# Designing a minibinder against a Nitrospirota universal stress protein

The target is a universal stress protein from Nitrospirota; the sequence used may be one domain of it.

Target sequence: MSPIGKNSCSTLGFKKLLISTDGSKSAIEAVNEALSLAKTCSSKLYVLSVIEVNPEYAALASTLVEKAGIKTRKHLETIKKQALKSGIDCETIVHQGEEPYKFIVDEARKKKVDMIIIGSHGRTGIKRLMLGSVASRVIGHAPCKVLVVPV

Starting binder: SEKEEILDEAAEALEKGEIKKLPLIAPPGPSEEDIKKFKEIFSKINEVIKKKKDSKKFKKLLKELLKLIEPYPGSIILIKSPDGKVLKSLS

Modelled complex:
Amino acid sequence: MSPIGKNSCSTLGFKKLLISTDGSKSAIEAVNEALSLAKTCSSKLYVLSVIEVNPEYAALASTLVEKAGIKTRKHLETIKKQALKSGIDCETIVHQGEEPYKFIVDEARKKKVDMIIIGSHGRTGIKRLMLGSVASRVIGHAPCKVLVVPV
Amino acid sequence: SEKEEILDEAAEALEKGEIKKLPLIAPPGPSEEDIKKFKEIFSKINEVIKKKKDSKKFKKLLKELLKLIEPYPGSIILIKSPDGKVLKSLS
């Protein structure tokens, strides 16, 4: 059972959670943490992925961007199926653009989430023991608490 | 004190190899200076956990982290074992 028990859920305000995932192994650990917390607290879970793309380059690589979109939606549907099997109210969100932290913060604000959950670094993390640029920028701009899951 | 006891128990758990992860619930709106300090402490703590040595440095870093999050109520440091169980929490 999570160290955050059901008695703490309403006090801490975990009615709405947002997990940002890029499909990496570190993201899987953060997703599992989000699913566990959402189940414990009966939270609404938003699952967000941002397909990072430079719009100037996207025209030259449109097939690659399309393939990334298909792969991302399949990944999120797998997570949504896991959530539904555990009785978790779950919605998936896909964005495409630059600077993933902006989309993460914007969605957290729009949905009025109580906490953002992210891994300490993404698929391109150079140093696995450090806090990545996306995570640090989310912490700096988030409208709510951020749970950082180290990998 | 109670916090000092938890810190001593955490240092002992590190020596025994019982600590795997240190997740953190961070508050909204920290200053740029505090974010830089957080990144540095986070990196150093996870390095010490990986090496499973220097419990005195681990305890010192946890004290620094507690001091850094002191102005941010609702921050929680979680100390997790390899099987995912929370051994201790600090706030």
């Amino acid at each position: 059972m999570s160290p955050i028990g059901k008695n703490s859920c309403s006090t801490l305000g975990f009615k709405k959670l947002l997990i940002s995932t890029d499909g990496s192994k570190s993201a899987i650990e953060a997703v599992n943490e989000a699913l566990s917390l959402a189940k414990t607290c009966s939270s609404k879970l938003y699952v967000l992925s941002v397909i990072e793309v430079n719009p100037e380059y996207a025209a030259l690589a449109s097939t690659l961007v399309e393939k990334a979109g298909i792969k991302t939606r399949k990944h999120l549907e797998t997570i949504k199926k896991q959530a539904l099997k555990s009785g978790i109210d779950c919605e998936t969100i896909v964005h495409q653009g630059e600077e993933p932290y902006k989309f993460i913060v914007d969605e957290a604000r729009k949905k009025k989430v109580d906490m953002i959950i992210i891994g300490s670094h993404g698929r391109t993390g150079i140093k696995r023991l450090m806090l990545g640029s996306v995570a640090s920028r989310v912490i700096g701009h988030a409208p709510c608490k951020v749970l950082v899951v180290p990998v | 004190s109670e916090k000092e006891e938890i810190l001593d128990e955490a240092a002992e758990a590190l020596e025994k190899g019982e600590i795997k992860k240190l997740p953190l619930i961070a508050p909204p709106g920290p200053s740029e200076e505090d974010i830089k300090k957080f990144k540095e402490i986070f990196s150093k703590i996870n390095e010490v956990i990986k090496k499973k040595k220097d419990s005195k440095k681990f305890k010192k870093l946890l004290k620094e982290l507690l001091k850094l999050i002191e102005p941010y109520p609702g921050s929680i440091i979680l100390i997790k074992s390899p099987d995912g169980k929370v051994l201790k929490s600090l706030s």

Every structure and every binding outcome below is computed from models, not measured at the bench.

## Strand 1 beside the target's strands

Step 1 makes two swaps in the starting design, the first running best: I25W in the binder's strand 1 and S43W in its helix 2. Benchmarked against the running best, the I25W and S43W variant is predicted to rank far lower for binding, so the start stays in place. In the start, Ile25 rests against the target's Met115, Lys145 and Leu147, while Ser43 only grazes Leu129 and Met130. The double variant has no reliable modelled placement, so its new contacts cannot be read. Tryptophan is much larger than either original residue, and crowding is a plausible cause, but the two swaps cannot be separated.

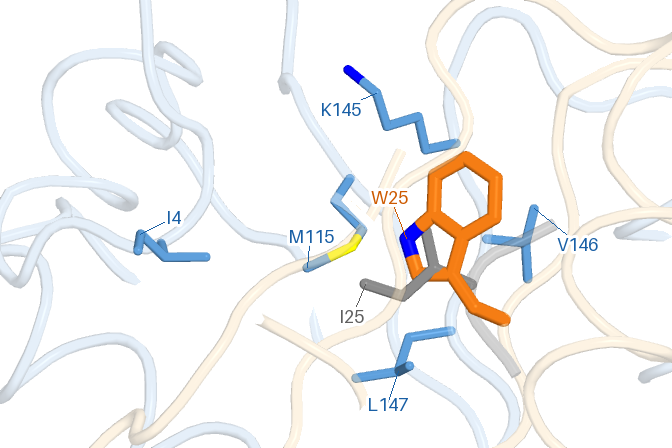
I25W on the binder, with the old side chain in gray, the new one in orange and the target's Ile4, Met115, Lys145, Val146 and Leu147 in blue. Throughout, dashed lines are the polar contacts of just the one model drawn; the description keeps to bonds found in a majority of the models.

Step 2 pairs L24N with I25V, neighbors in strand 1. The L24N and I25V variant is predicted to bind the target far worse, and the start is kept. Leu24 pairs with the target's Val148 through a hydrogen bond between the two backbones, and Ile25 has the nonpolar contacts already described. Here too the variant's placement is too uncertain to interpret. Asparagine brings polarity where leucine was nonpolar, and valine is slightly smaller than isoleucine; either change may contribute.

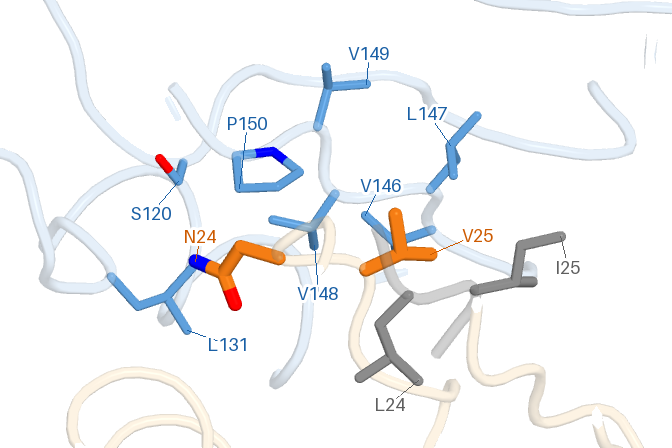
L24N and I25V laid onto the earlier design's pose, with the target's Ser120, Leu131 and Val146 to Pro150.

## Strand 2, its following loop and the start of strand 1

Step 3 combines L78M in strand 2 with V86E in the loop beyond it. The predicted affinity flag for L78M and V86E is flat: about level with the running best, which is not replaced. Leu78 makes only slight contact with the target's Pro3, and Met78 makes equally slight contact with Leu147. Val86 rests on Pro3, whereas Glu86 has no lasting contact. Elsewhere, the binder's Lys80 gains contact with the target's Glu33. These small shifts may simply offset one another.

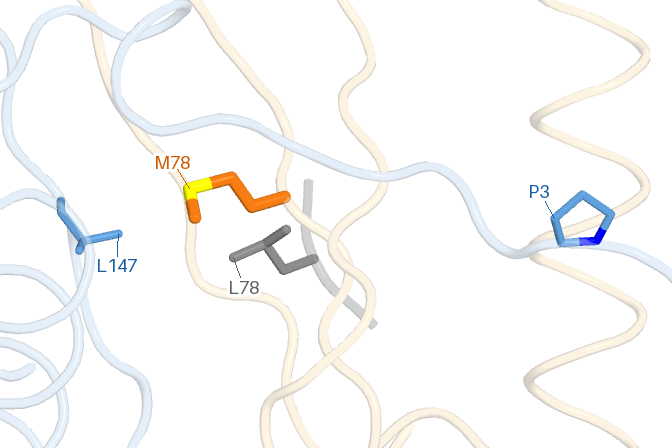
L78M on the binder, with the target's Pro3 and Leu147.

Step 4 makes one swap, P23L, early in strand 1. Regarding the target, the P23L variant is predicted to be a far better binder than the running best, and it is carried forward. Pro23 touches only the target's Pro150. Leu23 keeps that contact and adds Glu33, Leu147 and Val149, while the binder's Lys21 gains a salt bridge with Glu33. A flexible nonpolar side chain probably covers this largely nonpolar patch more fully than proline's compact ring.

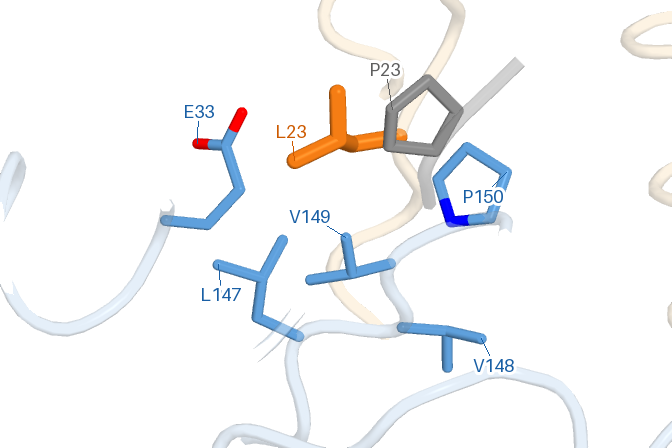
P23L on the binder, with the target's Glu33, Leu147, Val148, Val149 and Pro150.

Step 5 tests K80Q in strand 2. The predicted effect on affinity is strongly detrimental, and the P23L design remains the running best. Lys80 forms a salt bridge with the target's Glu33. The variant's placement is not dependable enough to show what Gln80 does, but glutamine carries no charge and cannot form that salt bridge, which likely accounts for some of the loss.

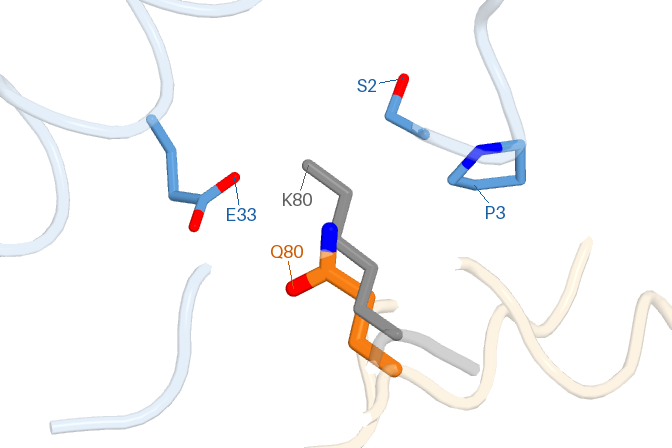
K80Q on the binder, with the target's Ser2, Pro3 and Glu33.

Step 6 returns to strand 1 with L24M. If L24M is made, binding to the target is likely to be poorer by these predictions, so the swap is dropped. Met24 keeps the backbone-to-backbone hydrogen bond with the target's Val148, exactly as Leu24 has it. The listed contacts therefore do not explain the decline.

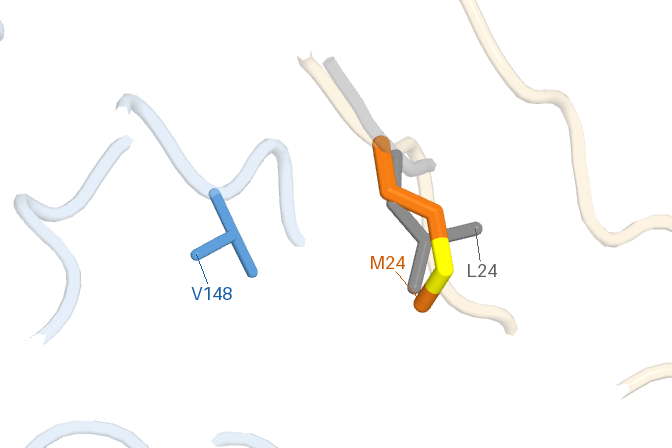
L24M on the binder, with the target's Val148.

## Helix 2 and its neighbors

Step 7 places N46L in helix 2. Benchmarked against the running best, the N46L variant is predicted to rank far lower for binding and is not kept. Asn46 rests on the target's Pro150; Leu46 keeps that and adds Leu129. Meanwhile three other binder residues lose contacts: Lys21 with Pro150, Leu23 with Glu33, and Ile35 with Ile139. The extra nonpolar contact appears not to repay those losses.

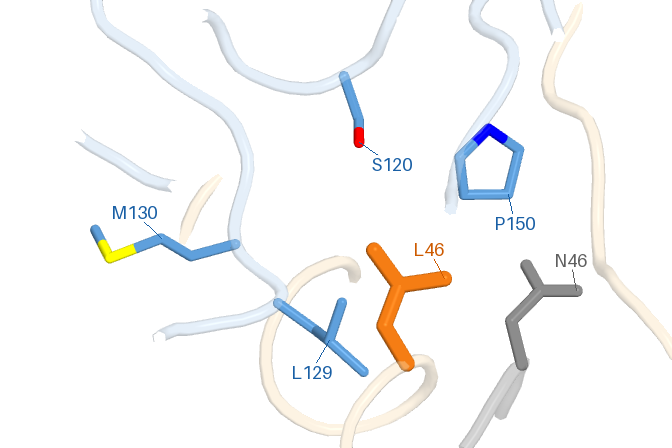
N46L on the binder, with the target's Ser120, Leu129, Met130 and Pro150.

Step 8 joins L23I in strand 1 to K39R in helix 2. The L23I and K39R variant is predicted to bind the target far worse, leaving the running best unchanged. Leu23 has its four contacts, with Glu33, Leu147, Val149 and Pro150, and Lys39 lies against the target's Leu131. No trustworthy placement emerges for the variant. Isoleucine is as greasy as leucine but branches closer to the backbone, so shape may matter at 23, though arginine's share is unknown.

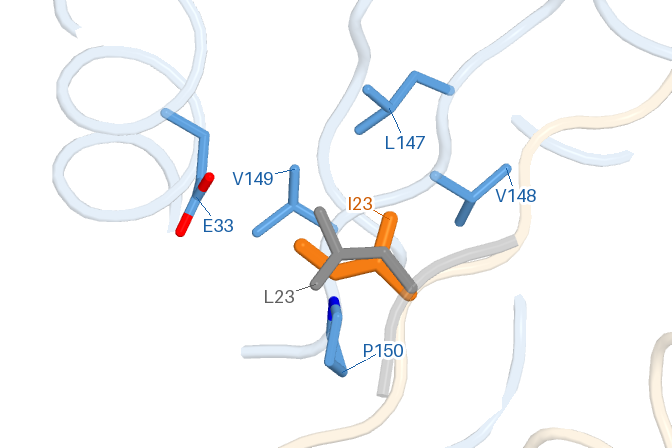
L23I on the binder, with the target's Glu33, Leu147, Val148, Val149 and Pro150.

Step 9 makes two helix 2 swaps, K39A and F42M. The predicted affinity flag for K39A and F42M points sharply down, and the pair is set aside. Ala39 still meets the target's Leu131, but Met42 holds none of Phe42's contacts with Ser120, Val148 and Pro150. The whole pose shifts: the binder's Ser89 gains Ile4, while Lys21 loses Pro150 and Ser43 loses its hydrogen bond to the backbone of Leu129. Losing phenylalanine's broad aromatic face is a likely factor, but the swaps came together.

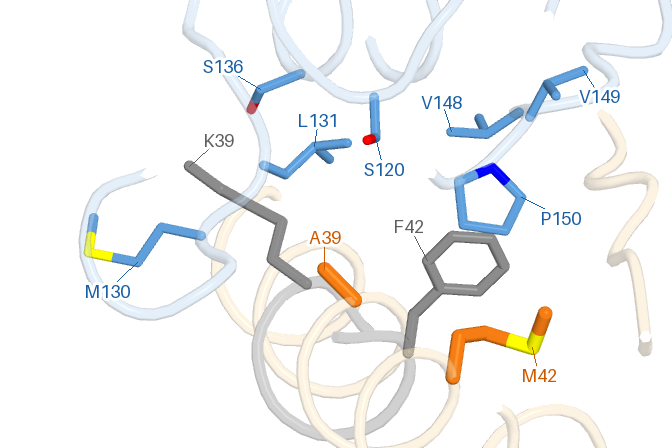
K39A and F42M on the binder, with the target's Ser120, Met130, Leu131, Ser136, Val148, Val149 and Pro150.

## Strand 1 and its flanks

Step 10 combines I25A in strand 1 with K80R in strand 2. Regarding the target, the I25A and K80R variant is predicted to be a worse binder than the running best, which stands. Ala25 keeps Leu147 but gives up Met115 and Lys145. Arg80 retains the salt bridge with the target's Glu33, and the binder's Leu23 loses Pro150. Alanine's small side chain probably leaves part of the surface uncovered, although arginine's effect is not isolated.

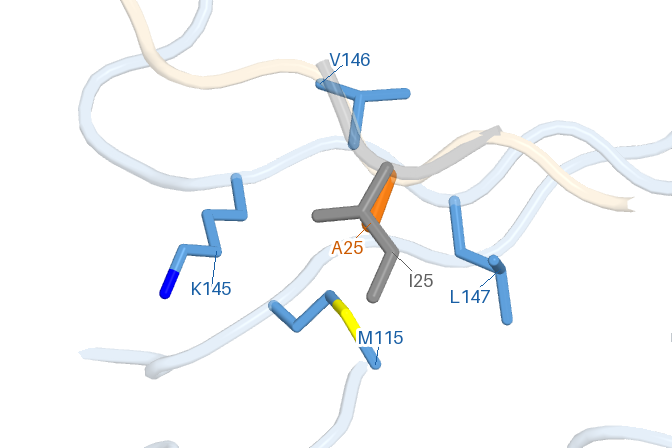
I25A on the binder, with the target's Met115, Lys145, Val146 and Leu147.

Step 11 tries L23F. The predicted effect on affinity is detrimental, and Leu23 stays. Phe23 reaches the same four target residues as Leu23, but the binder's Lys21 loses its salt bridge with Glu33. The bulkier ring may disturb that neighboring charge pair.

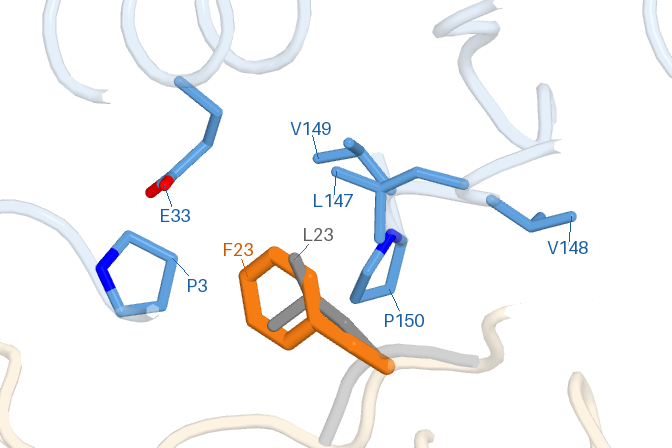
L23F on the binder, with the target's Pro3, Glu33, Leu147, Val148, Val149 and Pro150.

Step 12 pairs I25W with K85W, the latter in the loop after strand 2. If I25W and K85W are made together, binding to the target is likely to be far poorer, as predicted, and neither is retained. Trp25 trades its contacts with Met115, Lys145 and Leu147 for Ile139 and a backbone-to-backbone hydrogen bond with Val146. Trp85 gains Ile4 and Glu33, where Lys85 had no lasting contact, and the binder's Leu87 gains Leu12. The pose moves, however, and contacts disappear from Leu23 to Glu33, Ile35 to Ile139 and Ser43 to the backbone of Leu129. Two large aromatic rings may force that move.

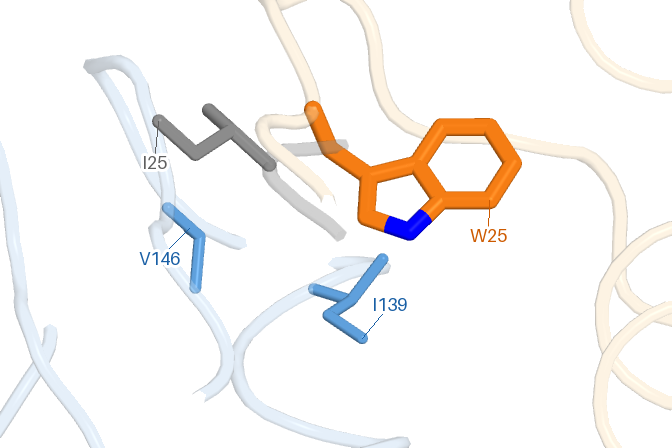
I25W, with the old binder laid onto the new pose, and the target's Ile139 and Val146.

Step 13 makes I25L in strand 1 and K50Y in helix 2. Benchmarked against the running best, the I25L and K50Y variant is predicted to rank far lower for binding, so it goes no further. Leu25 keeps all three of Ile25's contacts. Tyr50 rests on the target's Arg128 and Leu129, where Lys50 only brushes Val151, and the binder's Asn46 also gains Leu129. On contacts alone the drop is unexplained.

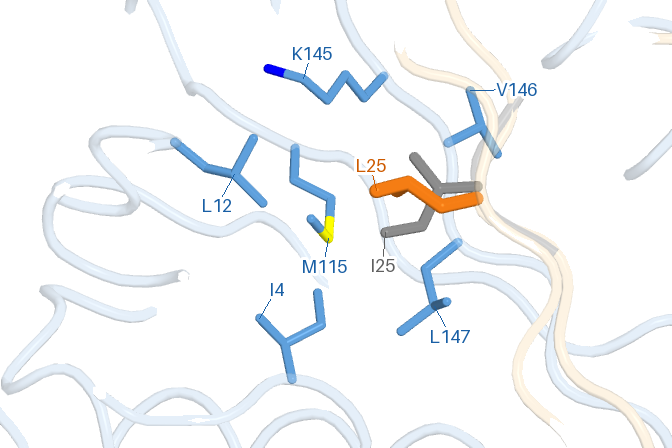
I25L on the binder, with the target's Ile4, Leu12, Met115, Lys145, Val146 and Leu147.

## Helix 2 over the target's loops

Step 14 makes two helix 2 swaps, K39M and S43F. The K39M and S43F variant is predicted to bind the target far better, and it becomes the running best. Met39 leaves Leu131 for Val148. Phe43 gives up serine's hydrogen bond to the backbone of Leu129 and lies against His121 and Leu131. The binder's Lys50 gains a hydrogen bond to the backbone of Val151, while Pro30 loses Ile139. More nonpolar surface on the helix probably helps, but the credit belongs to the pair.

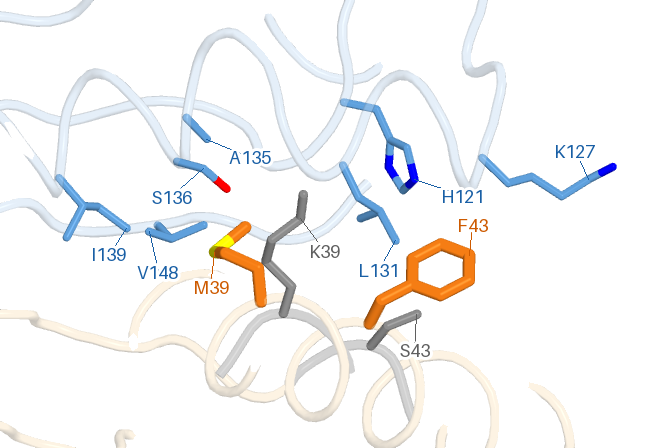
K39M and S43F on the binder, with the target's His121, Lys127, Leu131, Ala135, Ser136, Ile139 and Val148.

## The end of strand 1 and the binder's tail

Step 15 tests A26P in strand 1. The predicted affinity flag for A26P points sharply down, and Ala26 is kept. Ala26 touches the target's Ile139 and shares a backbone-to-backbone hydrogen bond with Val146. Pro26 keeps Ile139 and adds Val148, but that hydrogen bond is gone. The pose shifts: the binder's Met39 gains Leu131 and Phe43 gains Leu129 and Met130, while Pro28 loses Cys144 and Ile35 loses Ser136 and Ile139. Proline's rigid backbone is probably a poor fit in a strand that pairs this way.

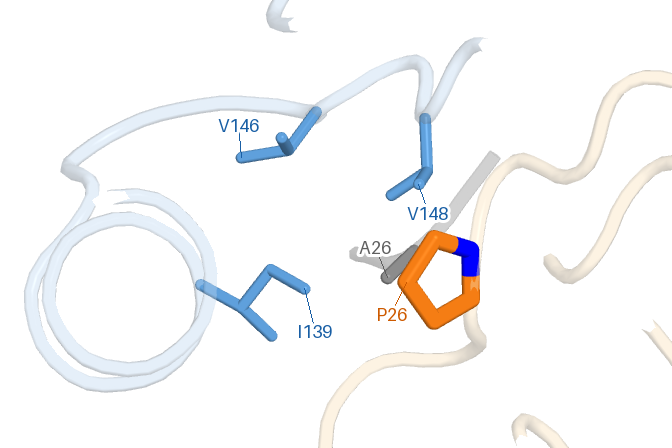
A26P on the binder, with the target's Ile139, Val146 and Val148.

Step 16 places K88P in strand 3. Regarding the target, the K88P variant is predicted to be a worse binder than the running best and is rejected. Neither Lys88 nor Pro88 has a lasting contact with the target, so the interface offers no explanation.

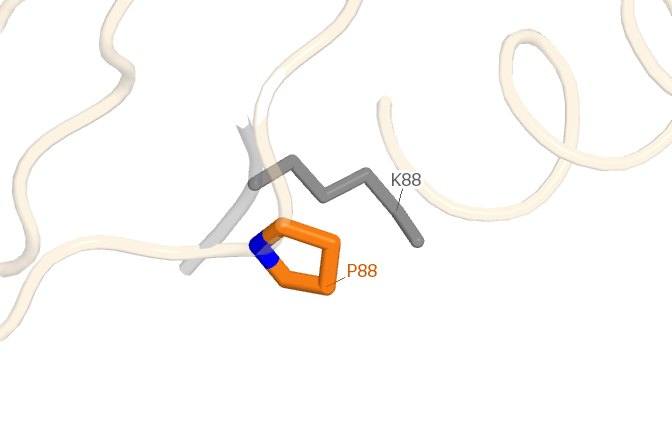
K88P on the binder, with no target residue close enough to be drawn.

Step 17 swaps V86I in the loop after strand 2. The predicted effect on affinity is strongly detrimental, and Val86 remains. Ile86 gains the target's Ile4, which Val86 does not touch, and the binder's Lys21 gains contact with Glu33. Against that, Leu23 loses Glu33 and Lys50 loses its hydrogen bond to the backbone of Val151. The slightly larger side chain may unsettle contacts made elsewhere.

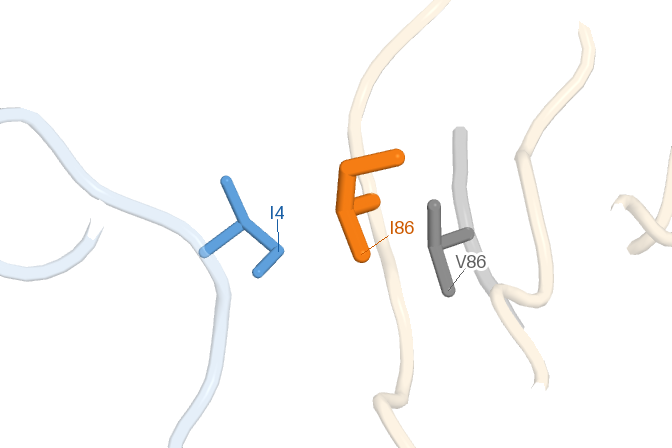
V86I on the binder, with the target's Ile4.

## The complex as a whole

The overall best is the design from step 14, carrying P23L, K39M and S43F. It is predicted to bind far better than the start.

Final binder: SEKEEILDEAAEALEKGEIKKLLLIAPPGPSEEDIKKFMEIFFKINEVIKKKKDSKKFKKLLKELLKLIEPYPGSIILIKSPDGKVLKSLS

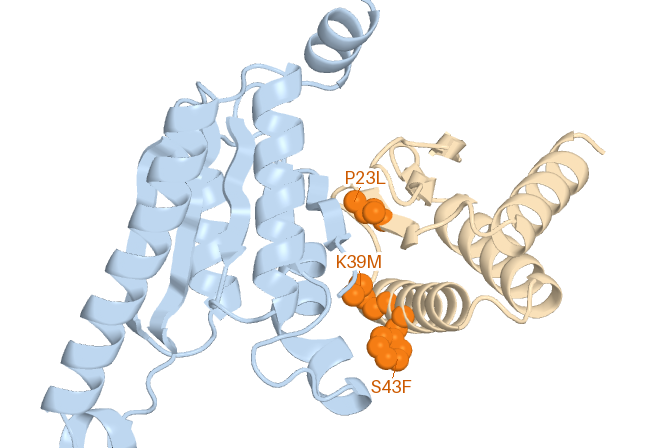
The whole final complex, with the target in pale blue, the binder in pale orange and the side chains that differ from the start as orange spheres.

## What this target wants from a binder

The predictions favor a strand 1 that pairs with the target's Val146 and Val148 through its backbone at Ala26 and Leu24. Proline at 26 is best avoided, and leucine is favored at 24 even though the contacts do not say why.

Position 23 wants a leucine: proline covers less, phenylalanine fares worse, and isoleucine fell far behind alongside K39R. Isoleucine is the safest choice at 25, since tryptophan, valine, alanine and leucine all lost ground, though always with a second swap.

The target's Glu33 calls for positive charge. Lys21 and Lys80 both supply it, and an uncharged glutamine at 80 is costly. Arginine keeps the salt bridge but was tried only beside I25A.

Helix 2 favors nonpolar side chains at 39 and 43, as methionine and phenylalanine together, and probably phenylalanine at 42. That is no license to add grease everywhere: leucine at 46 is strongly disfavored. Outside the main contacts, V86I and K88P both cost predicted affinity, so a new contact, or the absence of an old one, does not make a swap safe.